Designing a minibinder against a DNA repair methyltransferase

A tryptophan, with its broad, flat indole ring, sits in a loop at one end of the site considered here. The target is methylated-DNA--[protein]-cysteine S-methyltransferase from Lactobacillaceae, and the binder is a 63-residue miniprotein. All structures and outcomes below are model predictions, so experiments might show different effects on binding.

Target sequence: MQLDYGEFTFNHQHFYLAGTSKGLAFVGSPDADLAEISRFFPQATLEPNQDTVQVAADALVAYLSGQAMTVDVPLDVINGTPLQRQVWTILQEIPYGHTWNYTQLAQAVGRPTAVRAVATAVGKNPLMLVIPCHRILRKDGALGGFRGGLPLKRQLLTLEA

Starting binder sequence: MWRKKMRYYMRYRVGDEIKEFESTDVAEFKRAYKRAVRIWEKLNPGKLTFKRVSEISQEEVEQ

This is the structural model for those sequences.
Amino acid sequence: MQLDYGEFTFNHQHFYLAGTSKGLAFVGSPDADLAEISRFFPQATLEPNQDTVQVAADALVAYLSGQAMTVDVPLDVINGTPLQRQVWTILQEIPYGHTWNYTQLAQAVGRPTAVRAVATAVGKNPLMLVIPCHRILRKDGALGGFRGGLPLKRQLLTLEA
Amino acid sequence: MWRKKMRYYMRYRVGDEIKEFESTDVAEFKRAYKRAVRIWEKLNPGKLTFKRVSEISQEEVEQ
Repeated sequence: MQLDYGEFTFNHQHFYLAGTSKGLAFVGSPDADLAEISRFFPQATLEPNQDTVQVAADALVAYLSGQAMTVDVPLDVINGTPLQRQVWTILQEIPYGHTWNYTQLAQAVGRPTAVRAVATAVGKNPLMLVIPCHRILRKDGALGGFRGGLPLKRQLLTLEA
Repeated sequence: MWRKKMRYYMRYRVGDEIKEFESTDVAEFKRAYKRAVRIWEKLNPGKLTFKRVSEISQEEVEQ
């Protein structure tokens, strides 16, 4: 399988993106290297091709700058178990500027007794920023985890507040 | 005079009514959107599906 990759920079942080002809498949952690893509997609051949991801890069910059509330680009979710994909689909229901907790998410997914498995699925989100895993908090209001790091999670929550 | 770059629009449900809101000011639109979600949640406690019953669009407008 081939993934085209490209990049963008925002506020001195560098992000890799990867996608297919069907859409965006991956948003990298700030300042991570290409190996992060290979860890998510170990059987993919990575090819540099900025054109494949440029529309997504522009949409992400508009979102991070606060000009857009959504990242409206086609997505190609090419990994994940059925539960993970279900979690990632339901995460997209969380409105801009709002948060849910892990228990609420597990209920929305239809797995109210599997909160740990749901939380793991949140952390394995390949499309952070676009699929809003940053909008999930612990029940006590603490941040929990975030693949892009807690400073970025705080930045996103402040942006959306 | 402000230069128009984007128009923000939403259509959403309040009870049995459909409401619309539009603005060229992103901060005004963000406030209106968040209020619409809060009102919807108050009228529909325990339901986490506002985005399924609403539409948002953003488009570039002529300057």

The tryptophan is the target's W100, and it meets L48 in a binder loop. Further along that loop, K51 and R52 lie against the target's E93. The binder's first helix lays F29, K30, Y33, K34 and V37 across the target's M69, P95, Y96 and H98, while its strand residues Y8 and Q58 hydrogen bond to the target loop running from Q67 to T70.

Every substitution is in the binder, and any residue numbered above 63 belongs to the target. Each design is made from, and compared with, the best one so far, called the template.

The first design carries F29I and scores below the template. F29 in the helix packs against the target's M69, a favorable pairing of aromatic ring and sulfur-containing side chain. With isoleucine, no reliable binding pose emerges. A shorter side chain that branches near the backbone may not reach the methionine as well.

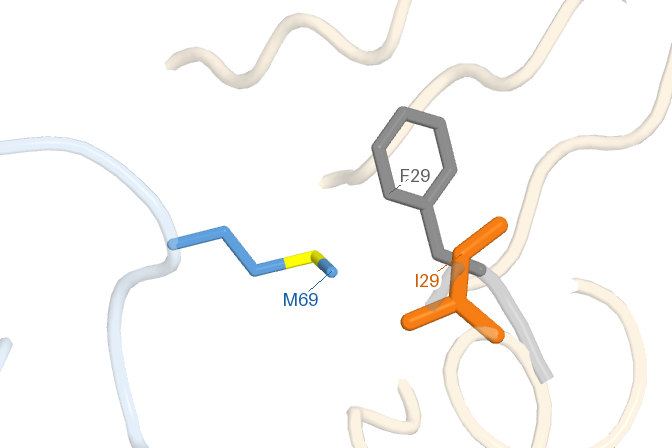
F29I beside the target's M69, with the old side chain in gray, the new one in orange and target residues in blue. These views use one predicted model apiece and draw its polar contacts as dashes; the discussion ignores those that don't recur across predictions.

With V37A, the modelled interface deteriorates. V37, further along the helix, rests on the target's P95 and H98, and the alanine variant cannot be placed with confidence. Losing two methyl groups probably leaves too little surface to meet those rings.

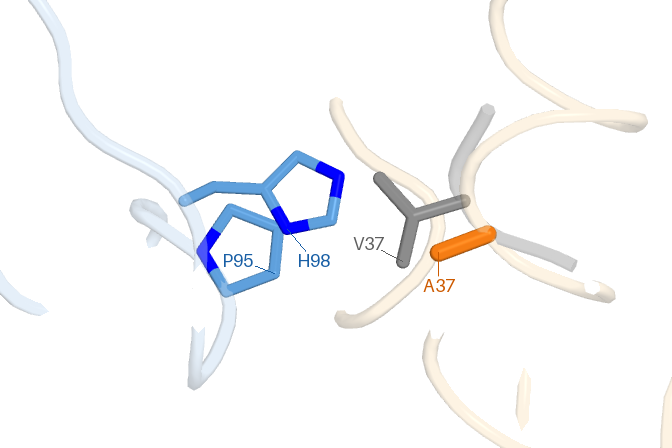
V37A with the target's P95 and H98.

F29N gives a poorer predicted binder. The contact between F29 and M69 gives way to an uncertain pose. Asparagine is short and polar, which would make it an unsuitable cover for a methionine.

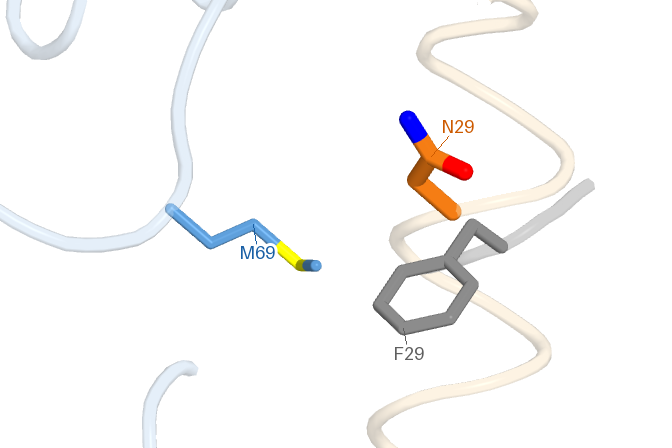
F29N next to the target's M69.

L48F is predicted to boost binding. Leucine in this loop touches only W100, whereas phenylalanine reaches both W100 and Q104, plausibly because its ring offers a wider face. Elsewhere, the binder's Q58 gains a hydrogen bond to the backbone of T70. This design becomes the template.

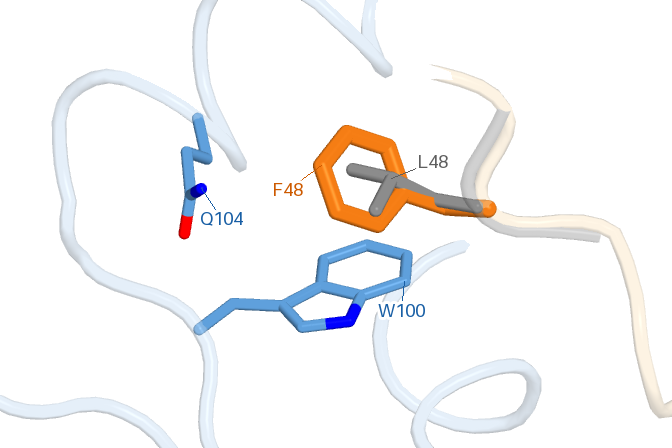
L48F with the target's W100 and Q104.

The next design, K34S, scores above the template. The helix lysine packs on H98 and hydrogen bonds to the backbone of the target's terminal A161, while serine only grazes H98. The contacts do not explain the gain, though holding a long, flexible lysine in place may cost more than it returns. K34S is carried forward.

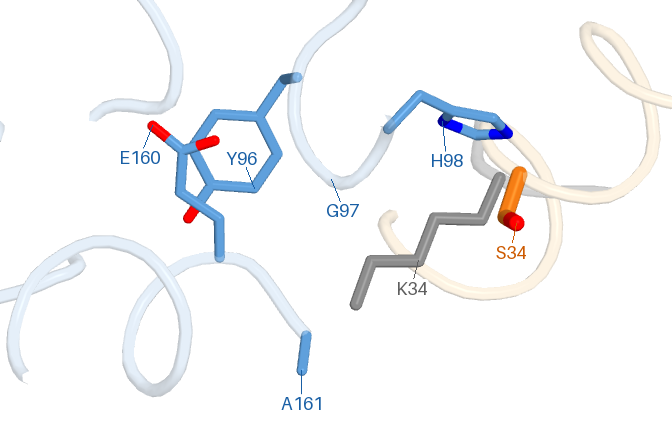
K34S near the target's Y96, H98, E160 and A161.

Combining R3L with F29M leaves predicted binding about the same. In a loop near the binder's N-terminus, R3 only brushes S65 and Q67, whereas leucine packs against Q67. Methionine at 29 keeps the contact with M69, and the binder's I56 now touches M69 too. A long nonpolar side chain may be able to stand in for F29, although one substitution could be offsetting the other. Neither is kept.

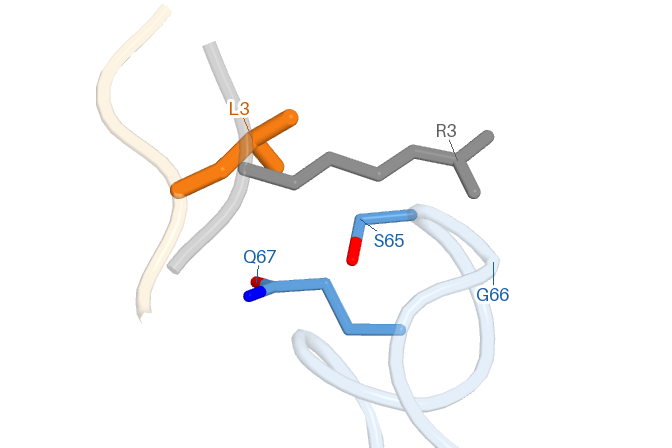
R3L beside the target's S65, G66 and Q67.

F29L makes a far poorer predicted binder. F29 sits against M69 in the template, but the leucine variant has no dependable pose. Hydrophobicity alone seems insufficient: isoleucine, asparagine and leucine all have less reach than phenylalanine or methionine.

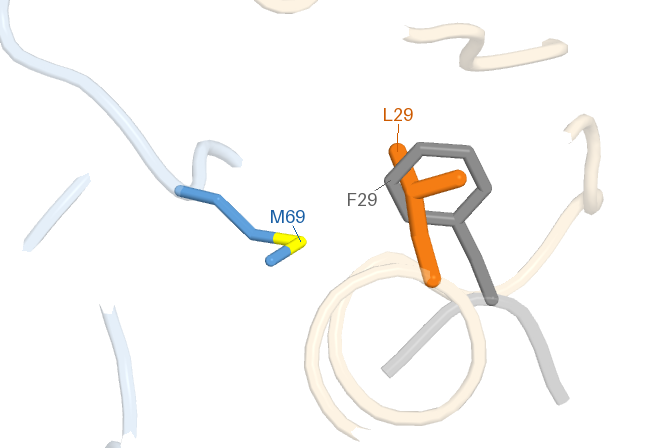
F29L, laid onto the earlier design's pose, with the target's M69.

V37A is now made in the current template, and the modelled interface deteriorates sharply. Again the valine's packing on P95 and H98 gives way to an uncertain pose. Seeing this in two backgrounds strengthens the inference that the position needs more bulk than alanine has.

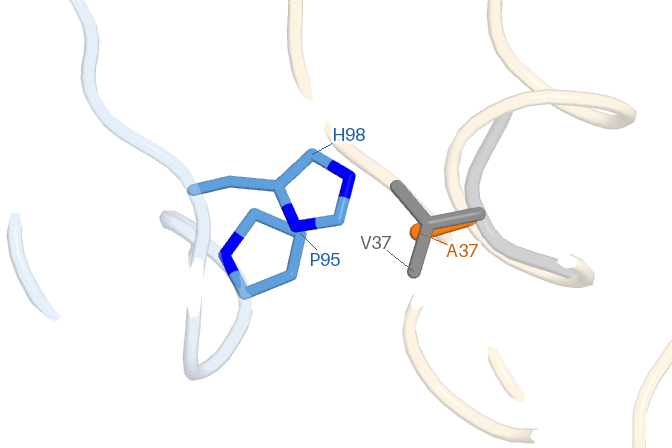
V37A against the target's P95 and H98.

R3Q together with Y33I scores far below the template. R3 makes only glancing contact with S65 and Q67, while Y33 in the helix spans M69, P95 and Y96. The variant cannot be docked reliably. Loss of the tyrosine ring is the likelier cause, since isoleucine could hardly bridge the same surface, but the substitutions are not tested separately.

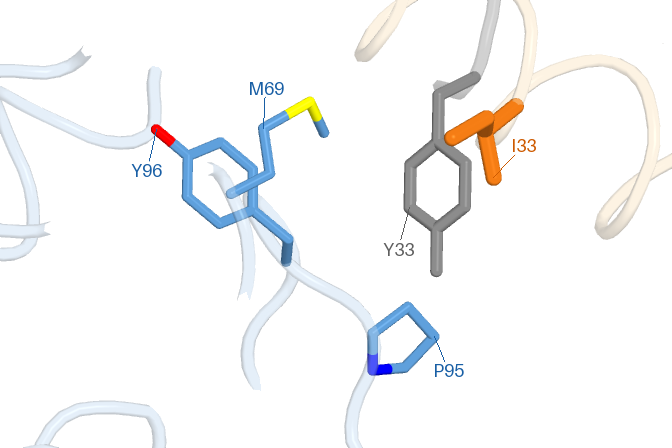
Y33I, laid onto the earlier design's pose, with the target's M69, P95 and Y96.

The reversion F48L is predicted to diminish binding. Leucine retains W100 but gives up Q104, and a new contact between the binder's M6 and the target's Q67 does not make up the difference. The comparison now favors the aromatic ring in both directions, and F48 stays.

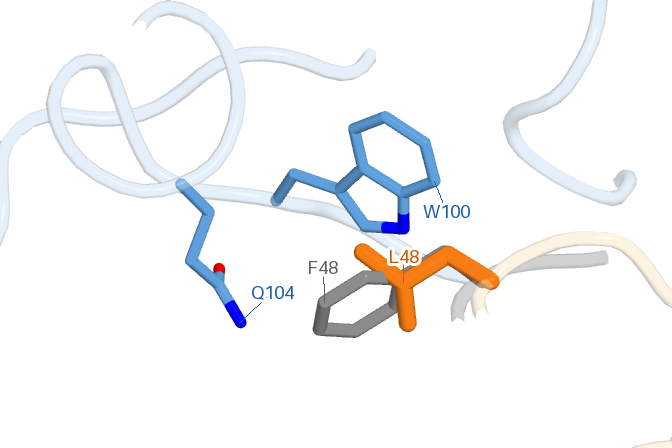
F48L with the target's W100 and Q104.

R52K scores level with the template. In this loop position, arginine and lysine both pack against E93 and form a salt bridge with it. Either positively charged side chain appears to serve, and the template keeps its arginine.

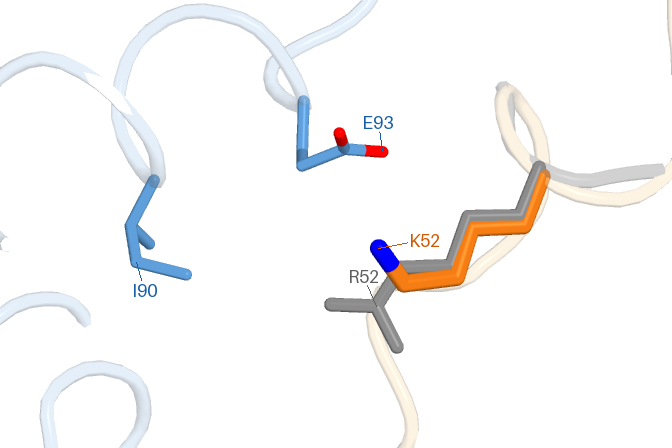
R52K near the target's I90 and E93.

With V26I and E55S, the modelled interface improves. V26 in the helix scarcely reaches G66, whereas the slightly longer isoleucine packs on M69. Position 55, in the third strand, has no persistent target contact as either glutamate or serine. Extra nonpolar cover for M69 is a reasonable explanation, but the gain belongs to the pair, and both enter the template.

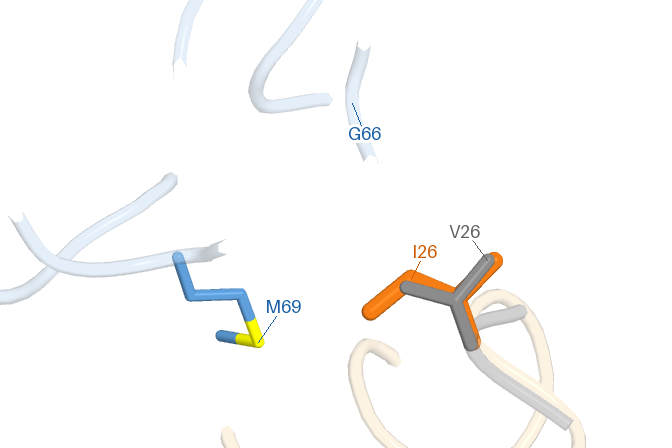
V26I with the target's G66 and M69.

I56Q is predicted to diminish binding greatly. I56, in the third strand, packs against the target's T70, and with glutamine the pose becomes unreliable. A beta-branched, nonpolar residue suits both a strand and the methyl group of a threonine, so the substitution may disturb the binder's own structure as well as the contact.

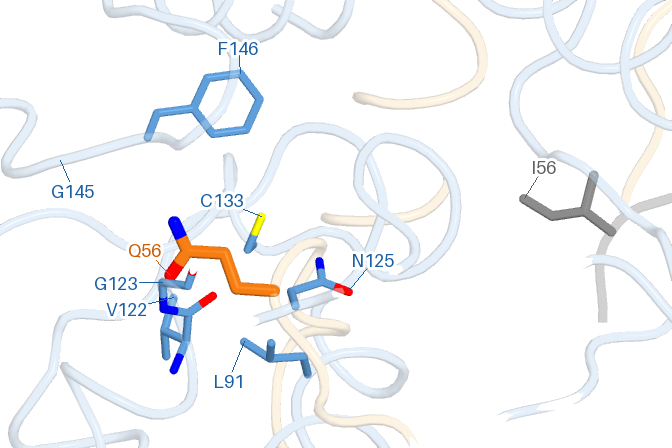
I56Q, laid onto the earlier design's pose, with target residues including L91, V122, C133 and F146.

K4Y makes little difference to predicted binding. The backbone of K4, in the N-terminal loop, hydrogen bonds to Q67, while tyrosine makes no lasting target contact. That bond therefore seems dispensable. The template is unchanged.

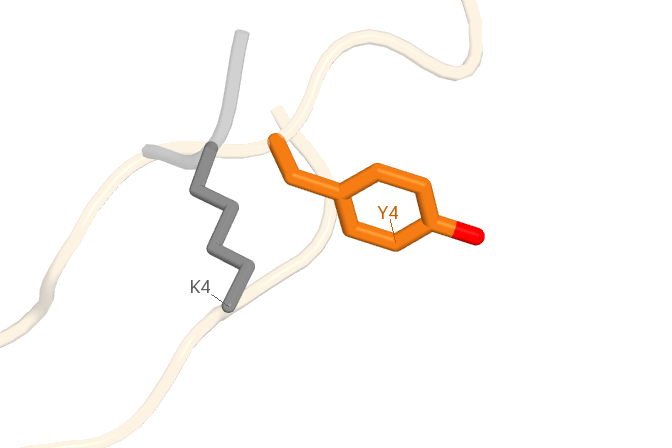
K4Y, with the old binder laid onto the new pose and no target residue close enough to be drawn.

A design with V37S and F48M is a much poorer predicted binder. In the template, V37 lies on P95 and H98, and F48 on W100, Q104 and A108. No convincing pose is found once both are replaced. The result agrees with the earlier costs of shrinking position 37 and removing the ring at 48, though their shares cannot be separated here.

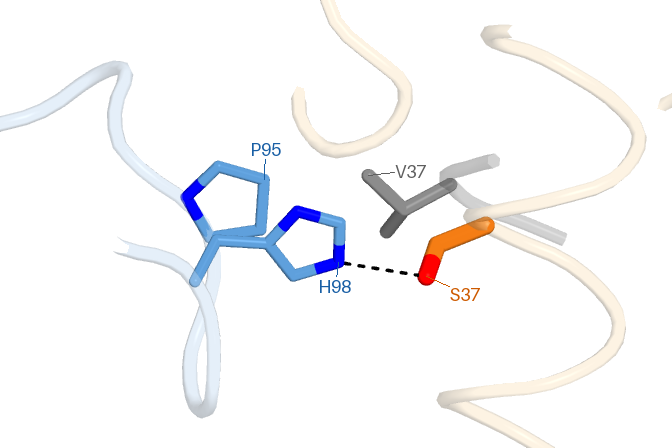
V37S beside the target's P95 and H98.

T49G scores above the template. The loop threonine has no consistent target contact, and glycine only skims E93. The larger change is next door, where the binder's F48 leaves Q104 and gains I90 and E93. Glycine allows backbone angles that threonine disfavors, which may let the ring settle against the target's helix. T49G joins the template.

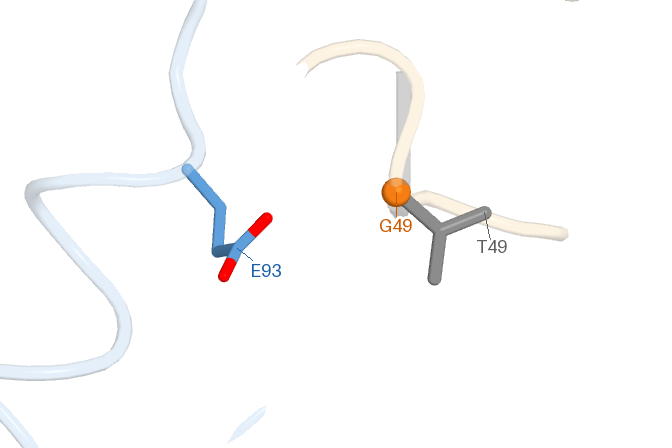
T49G near the target's E93.

When E41N is paired with I56Q, the modelled interface deteriorates severely. Position 41 in the helix has no stable target contact before or after. Q56 trades the isoleucine's packing on T70 for a hydrogen bond to it and packing on M69. Meanwhile F48 loses I90 and E93, and the binder's K51 loses its hydrogen bond to the backbone of Q92. A new local bond can thus accompany a poorer fit elsewhere, and the template stands.

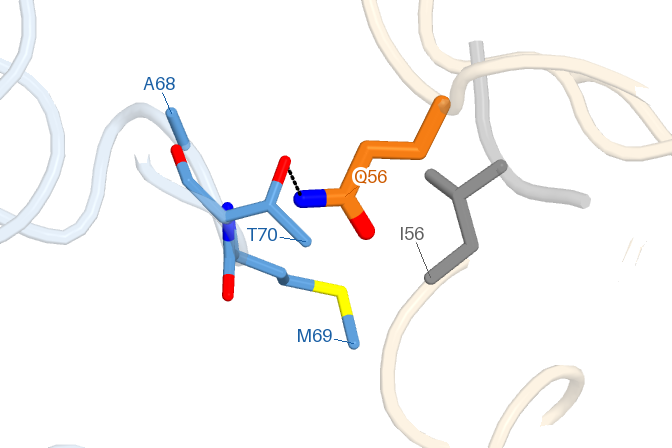
I56Q with the target's A68, M69 and T70.

K42A with I56Q scores far below the template. K42 in the helix has no regular contact with the target, I56 packs on T70, and the variant yields no trustworthy pose. Since I56Q causes a large loss alone, it is probably enough to explain this one.

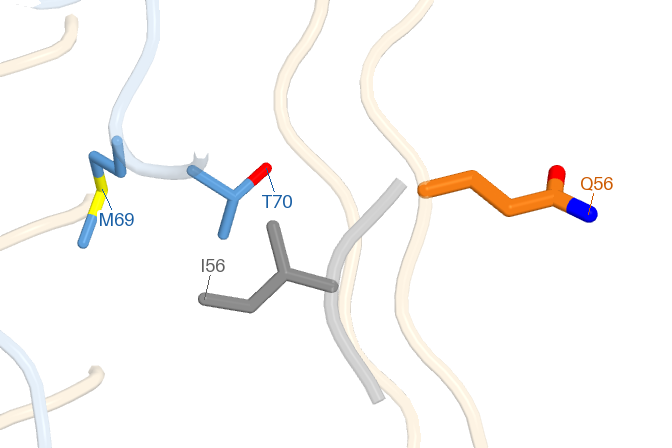
I56Q, laid onto the earlier design's pose, with the target's M69 and T70.

The best design overall is the template carrying V26I, K34S, L48F, T49G and E55S. It is a far better predicted binder than the starting design, and its interface is modelled with confidence.

Final binder sequence: MWRKKMRYYMRYRVGDEIKEFESTDIAEFKRAYSRAVRIWEKLNPGKFGFKRVSSISQEEVEQ

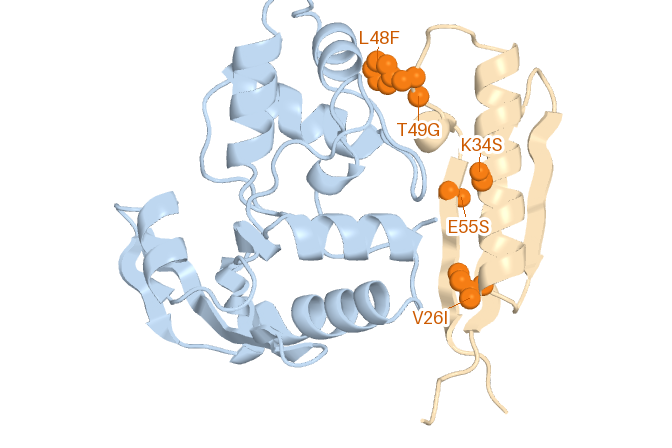
The final complex, with the target in pale blue, the binder in pale orange and side chains that differ from the start as orange spheres.

For this target, the predictions favor nonpolar cover on two patches. One runs from M69 across P95, Y96 and H98 and is met by the binder's I26, F29, K30, Y33 and V37. Position 29 does well with phenylalanine and may tolerate methionine, 37 prefers valine to anything smaller tried, and the ring at 33 is probably worth preserving. The other patch, formed by I90, E93, W100 and A108, favors phenylalanine at 48 with a flexible glycine beside it.

Around these patches, the models favor isoleucine at 56 against T70 and serine over lysine at 34, and accept either arginine or lysine at 52 opposite E93. Binder residues Y8, K30, K51 and Q58 hydrogen bond to the target's backbone, although none is varied here. The substitutions to avoid, on these predictions, are shorter side chains at 29 or 37, loss of the ring at 48, and glutamine at 56.